Antibody replacements against a bacterial DUF6984 domain-containing protein

The target is a bacterial DUF6984 domain-containing protein, shown here: MIRLQPLPIYREPAAHERKLMDLLVAPDFPGVEQIREQLRSCNVREIDDEGSLGLQIQSAVTASVITRVPVELYAPDMDGFDVHVLLHVVDGICQEIEIYKDAPGPIRKLPERWNYFVPSSGGSNP

The starting antibody Fv, with each chain numbered sequentially: VH: EVQLVQSGAEVKKPGESLKISCKGSGYDADDYSLGWVRQMPGKGLEWMGIINPVASATRYSPSFQGQVTISADKSITTAYLQWSSLKASDTAMYYCARRPQLDARDYFDLWGQGTLVTVSS VL: DIVMTQTPLSSPVTLGQPASISCRSSQSLGYGRRITYLSWLQQRPGQPPRLLIYEVSNRASGVPDRFSGSGAGTDFTLKISRVEAEDVGVYYCMQTLESPSTFGGGTKVEIK

Folding the sequences together gives this model.
């Protein structure tokens, strides 16, 4: 009889997940350099059916962010309802990339172009 | 069984050092941070700080920055709270509590039994 | 720091009657669409704090359904529909939205 091994709860980010991470750190905001370093070598786990990711950060570097969600991406899905991507940073460590849609129902196609919001910075928009 | 077990009560004199512990069991240490909370006699709860054991990152409340040291030994799922020189005003009950660290949910779901520290001459 | 203000300070209640505890935060505790970072803790006499309610209204495992939480934004309420002897203790609201996490001053529930 073969006993099951514990399943890993972490994996390397997929290509589309890496693209979201790159987009989240593209704006300038307090702590972004440290966040970039944290995300460079992180592992992820799936949280929900909308693509939200729990983050395992292996870097000892902490980010001096001014708020829990220092950056948000948003853009309309194919049906016109916005999809939101929020980076949660807790005690200086990235903990989740939250993805949700403003309406019930699945995200039909993840947007390729995003608007972003950076709290308390006056909304720099490159 | 999932639990946090703290070290026993301490009676100390001002100026002495002290290190108290909080050992977790029954869960994956990589999924939780461990925090420390002070309750002075007859008073409410005060968050002191927290340690993320994977990153070995600590965060202190400004009121406790420089006053205590929080550390961890991930291999035994144990967090520590340490004073280099105790004061009578450190007399209090000290609790540890755990918090998830791999998602946006943020609450302290499990608490230790407490460690009473008494500092008197 | 986010200031958490609880009322009343003391709530003497006749056994079997309801109790209601209010908590107000100095800023909104909601972020994103799904999470409001407000918890309620119970501390029975001589015992450690225990998680009672998380995310405003979700009962923690093993918490009886006579406990309910509600609220949004900056105003939150814990209700006990029928107070029992074992419910004596101090109740705290707690925010975990921003560091440092902060607690309300506590509300003592006691049987009169």
């Amino acid at each position: 009889m073969i006993r099951l091994q514990p399943l890993p709860i972490y994996r390397e980010p997929a290509a589309h997940e890496r693209k979201l991470m790159d987009l989240l750190v593209a704006p300038d905001f307090p702590g972004v350099e440290q966040i970039r370093e944290q995300l460079r070598s992180c592992n992820v786990r799936e949280i929900d059916d909308e693509g939200s990711l729990g983050l395992q950060i292996q870097s000892a570097v902490t980010a001096s962010v001014i708020t829990r969600v220092p950056v948000e991406l948003y853009a309309p899905d194919m049906d016109g309802f916005d999809v939101h991507v929020l980076l949660h940073v807790v005690d200086g460590i990235c903990q989740e990339i939250e993805i949700y849609k403003d309406a019930p129902g699945p995200i039909r196609k993840l947007p390729e172009r995003w608007n972003y919001f950076v709290p308390s910075s006056g909304g720099s928009n490159p | 069984e999932v639990q946090l077990v703290q070290s026993g009560a301490e009676v100390k004199k001002p100026g002495e050092s002290l290190k108290i512990s909080c050992k977790g069991s029954g869960y994956d240490a990589d999924d939780y941070s461990l925090g420390w909370v002070r309750q002075m006699p007859g008073k409410g709860l005060e968050w002191m700080g927290i340690i993320n054991p994977v990153a070995s990152a600590t965060r202190y409340s400004p009121s406790f920055q420089g006053q205590v040291t929080i550390s961890a030994d991930k291999s035994i799922t144990t967090a520590y709270l340490q004073w280099s020189s105790l004061k009578a005003s450190d007399t209090a009950m000290y609790y540890c509590a755990r918090r998830p660290q791999l998602d946006a949910r943020d609450y302290f779901d499990l608490w230790g039994q407490g460690t009473l520290v008494t500092v008197s001459s | 720091d986010i200031v958490m203000t609880q009322t009343p300070l003391s709530s003497p209640v006749t056994l079997g009657q309801p109790a209601s505890i209010s908590c107000r935060s100095s800023q909104s505790l909601g972020y994103g669409r799904r999470i409001t970072y407000l918890s309620w803790l119970q501390q029975r006499p001589g015992q450690p704090p225990r998680l009672l309610i998380y995310e405003v209204s979700n009962r923690a495992s093993g918490v009886p359904d006579r406990f309910s939480g509600s609220g949004a934004g900056t105003d939150f309420t814990l209700k006990i529909s029928r107070v029992e002897a074992e419910d004596v203790g101090v109740y705290y609201c707690m925010q975990t939205l921003e560091s440092p996490s902060t607690f309300g001053g506590g509300t003592k529930v006691e049987i009169k």

All structures and binding outcomes below are predictions from modeled complexes, not measurements.

1. The first mutant carries heavy-chain Asp106→Met in CDR-H3, where the aspartate forms a salt bridge with target Arg68. The predicted effect on affinity is detrimental, so the starting design remains the running best. The complex cannot be placed reliably, leaving the new contacts unknown. A hydrophobic side chain may be a poor neighbor for the charged arginine.

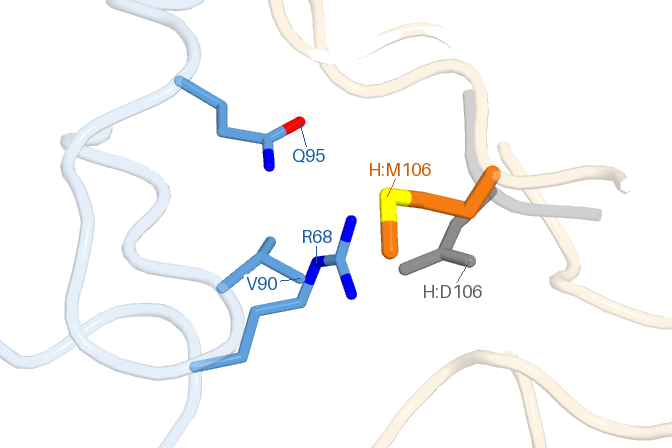
Heavy-chain Asp106→Met, with the old side chain gray, the new one orange, and target Arg68, Val90 and Gln95 blue. Throughout, dashed lines are the polar contacts of just the one model drawn; only those that persist from model to model count as bonds in the text.

2. Light-chain Tyr31→Phe removes the hydroxyl from a CDR-L1 tyrosine that rests against target Val69 and hydrogen-bonds to its backbone. Following this replacement, the complex shows essentially unchanged predicted binding, and tyrosine stays. Phenylalanine contacts target Val69 and Leu86, while light-chain Arg33 gains packing against target Asp102. The hydrogen bond seems either dispensable or offset by the added packing.

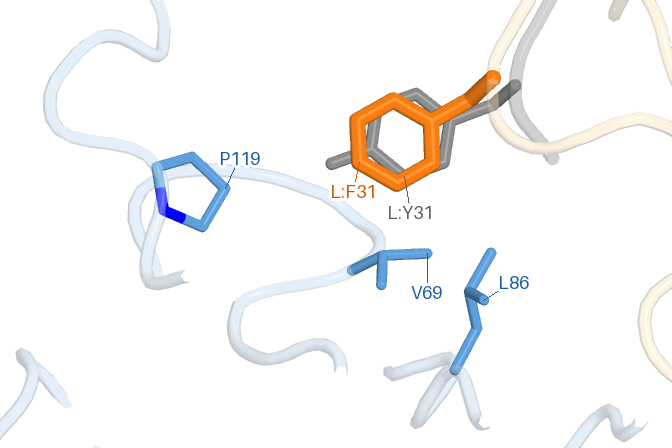
Light-chain Tyr31→Phe beside target Val69, Leu86 and Pro119.

3. Heavy-chain Pro100→Gly alters a CDR-H3 residue that only grazes target Gln95. Introduce it and what you get is an improvement in predicted binding, making this mutant the running best. Glycine also just grazes Gln95. Light-chain Glu55 gains a salt bridge with target Arg3, although heavy-chain Ala104 loses its backbone hydrogen bonds to target Arg68 and Glu96. The contacts do not clearly explain the gain; removing proline's backbone constraint may let the loop settle more favorably.

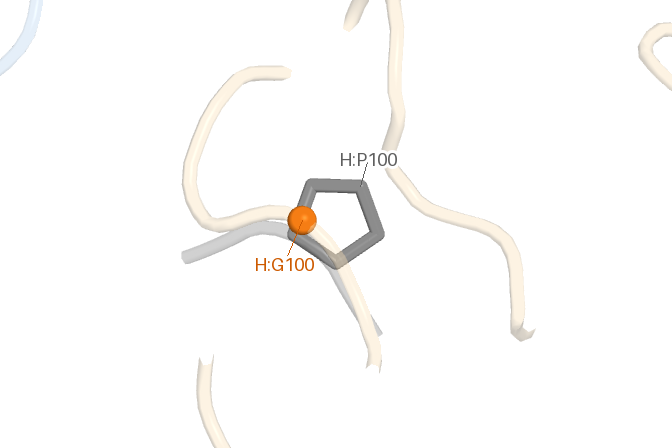
Heavy-chain Pro100→Gly, with no target residue near enough to be drawn.

4. Light-chain Leu97→Glu puts a charge in CDR-L3, where the leucine's backbone hydrogen-bonds to target Arg68. In this mutant, the modeled interaction is weakened, and leucine is retained. The antibody shifts, glutamate only brushes target Ile66, Thr67 and Arg68, and light-chain Glu98 loses its hydrogen bond to Thr67. Heavy-chain Arg99 also comes near the like-charged Arg68. A side chain can apparently matter by positioning the backbone that makes the contact.

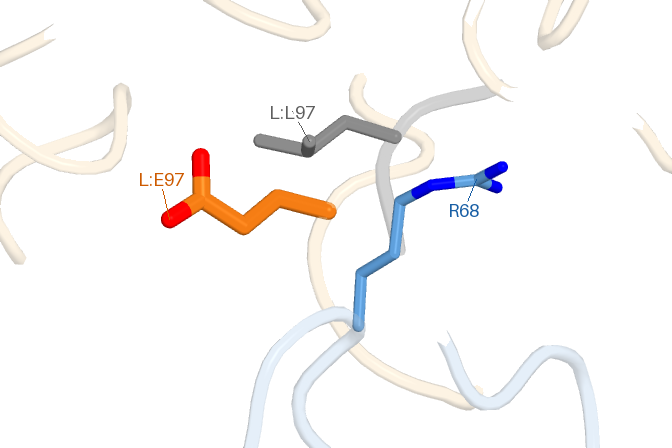
Light-chain Leu97→Glu beside target Arg68.

5. Light-chain Glu98→Ala shortens a CDR-L3 residue that lies against target Thr67 and Arg68, hydrogen-bonding to the threonine and to the arginine's backbone. Judged against the running best, it confers diminished predicted binding and is dropped. Alanine holds no lasting contact with the target, probably because a methyl group has neither the reach nor the hydrogen-bond acceptors of glutamate.

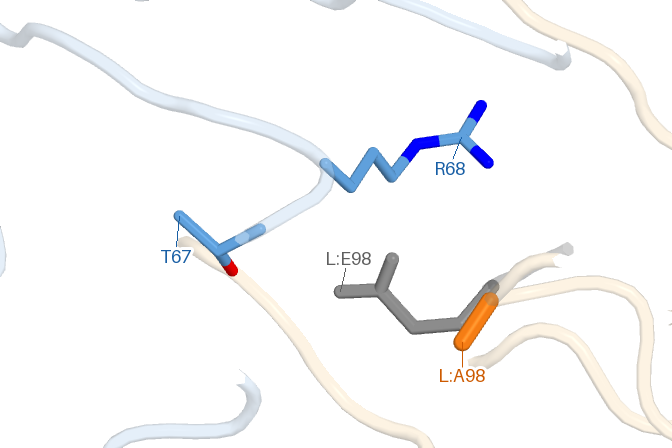
Light-chain Glu98→Ala beside target Thr67 and Arg68.

6. This mutant combines heavy-chain Asp30→Phe in CDR-H1 with light-chain Arg34→Tyr in CDR-L1. The aspartate has no persistent target contact, whereas the arginine touches target Met1 and forms a salt bridge with target Asp48. The expected effect on affinity is detrimental, and neither replacement is kept. Neither aromatic ring engages the target steadily, and light-chain Glu98 loses its hydrogen bonds. The missing salt bridge is a plausible cause, but the two effects cannot be separated.

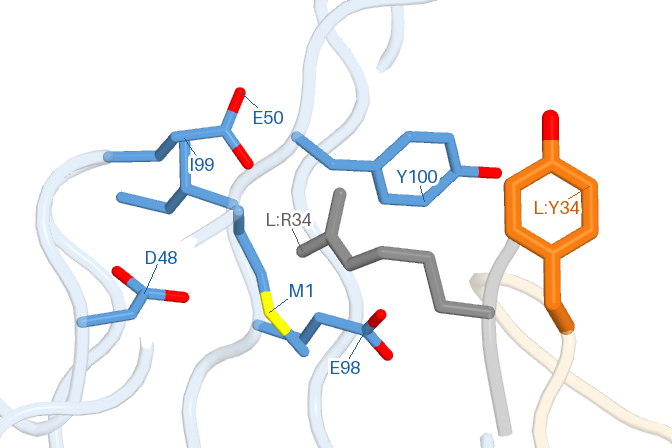
Light-chain Arg34→Tyr among target Met1, Asp48, Glu50, Glu98, Ile99 and Tyr100.

7. Light-chain Glu55→Trp replaces the CDR-L2 glutamate that forms a salt bridge with target Arg3. Following the replacement, computed binding is about the same, so glutamate stays. Tryptophan lies against Arg3. Aromatic rings are common partners for arginine, and this packing may compensate for the lost charge pair.

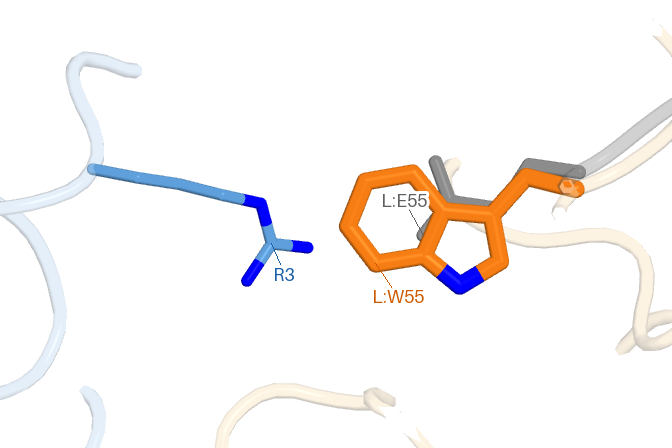
Light-chain Glu55→Trp beside target Arg3.

8. Heavy-chain Gly100→Tyr places a large ring where glycine skims target Gln95. Introduce it and you get no real shift in predicted binding, so glycine is retained. The antibody repositions, and tyrosine hydrogen-bonds to target Arg3 while light-chain Glu55 loses its salt bridge there. Since such different residues fare alike, the earlier gain probably owes more to losing proline than to glycine's small size.

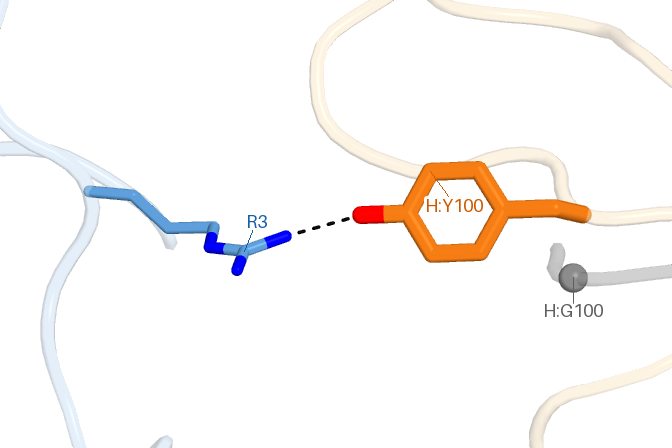
Heavy-chain Gly100→Tyr beside target Arg3.

9. Heavy-chain Gln101→Asn and Asp106→Asn come together in CDR-H3. The glutamine makes only glancing contact with target Gln95, and the aspartate has its salt bridge with target Arg68. In this mutant, the predicted interaction is strengthened, and both replacements enter the running best. In a shifted pose, heavy-chain Asn101 packs against and hydrogen-bonds to Gln95, while Asn106 hardly reaches Arg68. Heavy-chain Asp103 takes over the salt bridge and contacts target His88, and heavy-chain Ala55 meets target Ile93. This rearrangement may explain the gain, though this mutant cannot assign it to either replacement.

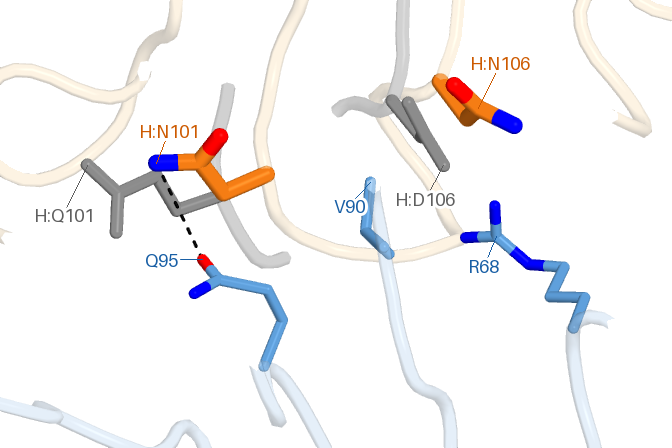
Heavy-chain Gln101→Asn and Asp106→Asn with target Arg68, Val90 and Gln95.

10. Heavy-chain Ala55→Ser adds a hydroxyl to the CDR-H2 residue now resting on target Ile93. Judged against the running best, it confers weaker computed binding, and alanine stays. Serine makes only faint contact with Ile93 and the target stretch from Ile57 to Ala60. Heavy-chain Asp103 loses its packing with target His88 and nears the like-charged target Glu96. A nonpolar methyl group probably suits this largely hydrophobic patch better than a hydroxyl does.

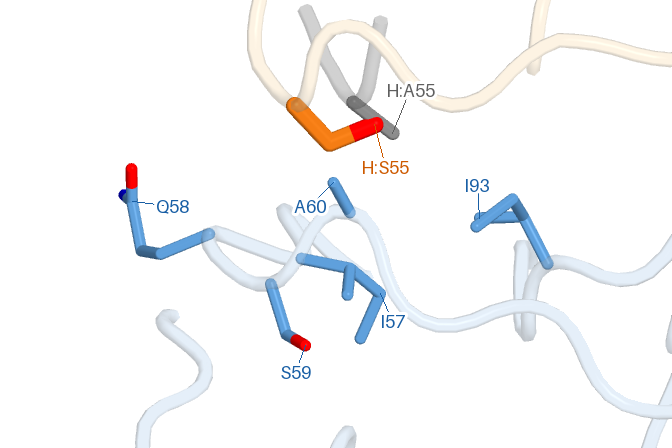
Heavy-chain Ala55→Ser near target Ile57, Gln58, Ser59, Ala60 and Ile93.

11. Heavy-chain Arg59→Tyr changes a CDR-H2 arginine that leans on target Asp91 without forming a salt bridge. Following this replacement, the complex shows improved predicted binding and becomes the running best. Tyrosine also leans on Asp91. Light-chain Arg33 gains contact with target Tyr100 and the backbone of light-chain Thr96 hydrogen-bonds to target Arg68, while heavy-chain Asn101 and Ala55 loosen their hold. The ring may offer a more rigid packing surface, but these mixed changes leave the cause uncertain.

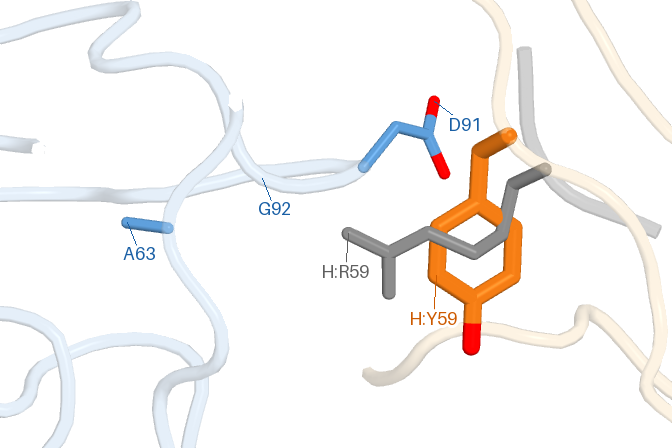
Heavy-chain Arg59→Tyr near target Ala63, Asp91 and Gly92.

12. Heavy-chain Ile50→His in CDR-H2 is paired with light-chain Thr96→Trp in CDR-L3. The isoleucine sits against target Asp91, and the threonine's backbone hydrogen-bonds to target Arg68. The predicted effect on affinity is strongly detrimental, and both are discarded. Histidine keeps the packing and adds a hydrogen bond to Asp91, and tryptophan preserves the backbone bond. However, heavy-chain Leu102 loses contact with target Ile47, heavy-chain Asp103 loses a backbone hydrogen bond to target Glu96, and heavy-chain Arg105 approaches target Arg3. One or both rings may crowd CDR-H3 out of position.

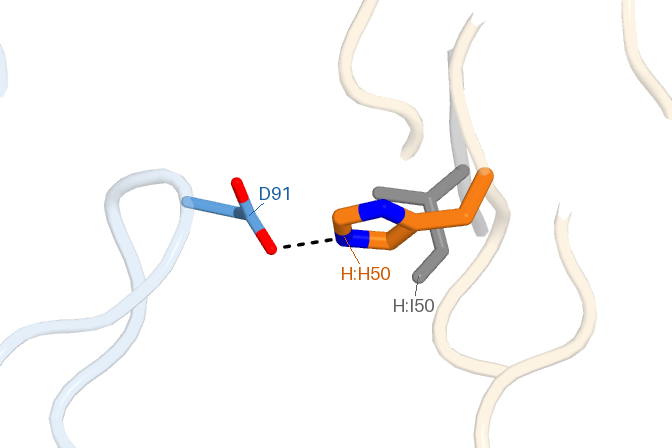
Heavy-chain Ile50→His beside target Asp91.

13. Heavy-chain Asn101→Gln restores the original residue where asparagine now only brushes target Gln95. Following the reversal, modeled binding is essentially unchanged, and asparagine stays. Glutamine packs against Gln95, while light-chain Tyr31 loses its hydrogen bond to target Val69 and light-chain Arg33 leaves target Tyr100. Either amide seems acceptable, which suggests that heavy-chain Asp106→Asn matters more in mutant 9, although the background has since changed.

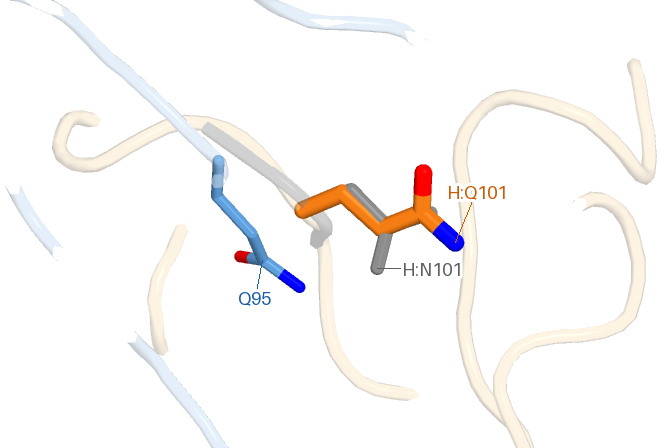
Heavy-chain Asn101→Gln beside target Gln95.

14. Light-chain Tyr31→Arg puts a positive charge where tyrosine contacts target Val69 and hydrogen-bonds to its backbone. Introduce it and you get better predicted binding and a new running best. Arginine lies against target Val69 and Leu86 and forms a salt bridge with target Glu72. The pose shifts: heavy-chain Asn101 regains its hydrogen bond to target Gln95, and heavy-chain Asp103 replaces heavy-chain Asp31 as the partner of target Arg45. Phenylalanine reaches the same hydrophobic pair without benefit in mutant 2, so the charge pair is the likelier source of the gain.

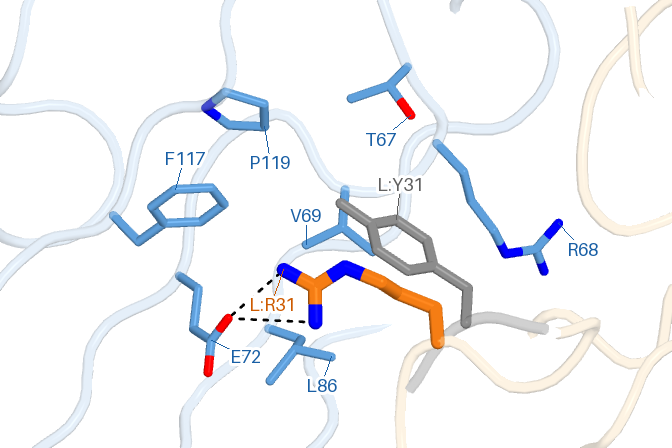
Light-chain Tyr31→Arg among target residues including Val69, Glu72, Leu86 and Phe117.

The overall best is mutant 14, carrying heavy-chain Arg59→Tyr, Pro100→Gly, Gln101→Asn and Asp106→Asn with light-chain Tyr31→Arg. Its interface is modeled with confidence, and it is predicted to bind far better than the starting design.

Its sequence: VH: EVQLVQSGAEVKKPGESLKISCKGSGYDADDYSLGWVRQMPGKGLEWMGIINPVASATYYSPSFQGQVTISADKSITTAYLQWSSLKASDTAMYYCARRGNLDARNYFDLWGQGTLVTVSS VL: DIVMTQTPLSSPVTLGQPASISCRSSQSLGRGRRITYLSWLQQRPGQPPRLLIYEVSNRASGVPDRFSGSGAGTDFTLKISRVEAEDVGVYYCMQTLESPSTFGGGTKVEIK

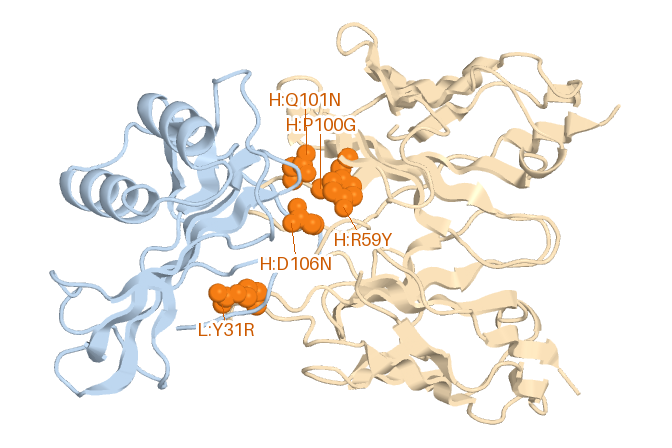
The whole final complex, with the target pale blue, the binder pale orange and the side chains that differ from the start as orange spheres.

The predictions favor a binder that surrounds target Arg68 with hydrogen-bonding partners: light-chain Tyr37, heavy-chain Asn106, and the backbones of light-chain Leu97 and heavy-chain Ala104. Light-chain Glu98 supplies a long polar side chain that reaches target Thr67 and the Arg68 backbone. Complementary charges accompany this network, with light-chain Arg31 and Arg34 meeting target Glu72 and Glu96, and heavy-chain Arg99 and Asp103 meeting target Asp91 and Arg45.

On the heavy chain, the predictions prefer a small nonpolar residue at 55, glycine or tyrosine in place of proline at 100, either amide at 101 and probably a neutral amide at 106. Tyrosine is favored over arginine at 59, although it is not among the final contacts. They disfavor methionine at heavy-chain 106, serine at heavy-chain 55, glutamate at light-chain 97 and alanine at light-chain 98. They also disfavor the paired aromatic replacements at heavy-chain 30 and light-chain 34 and, most strongly, histidine at heavy-chain 50 combined with tryptophan at light-chain 96.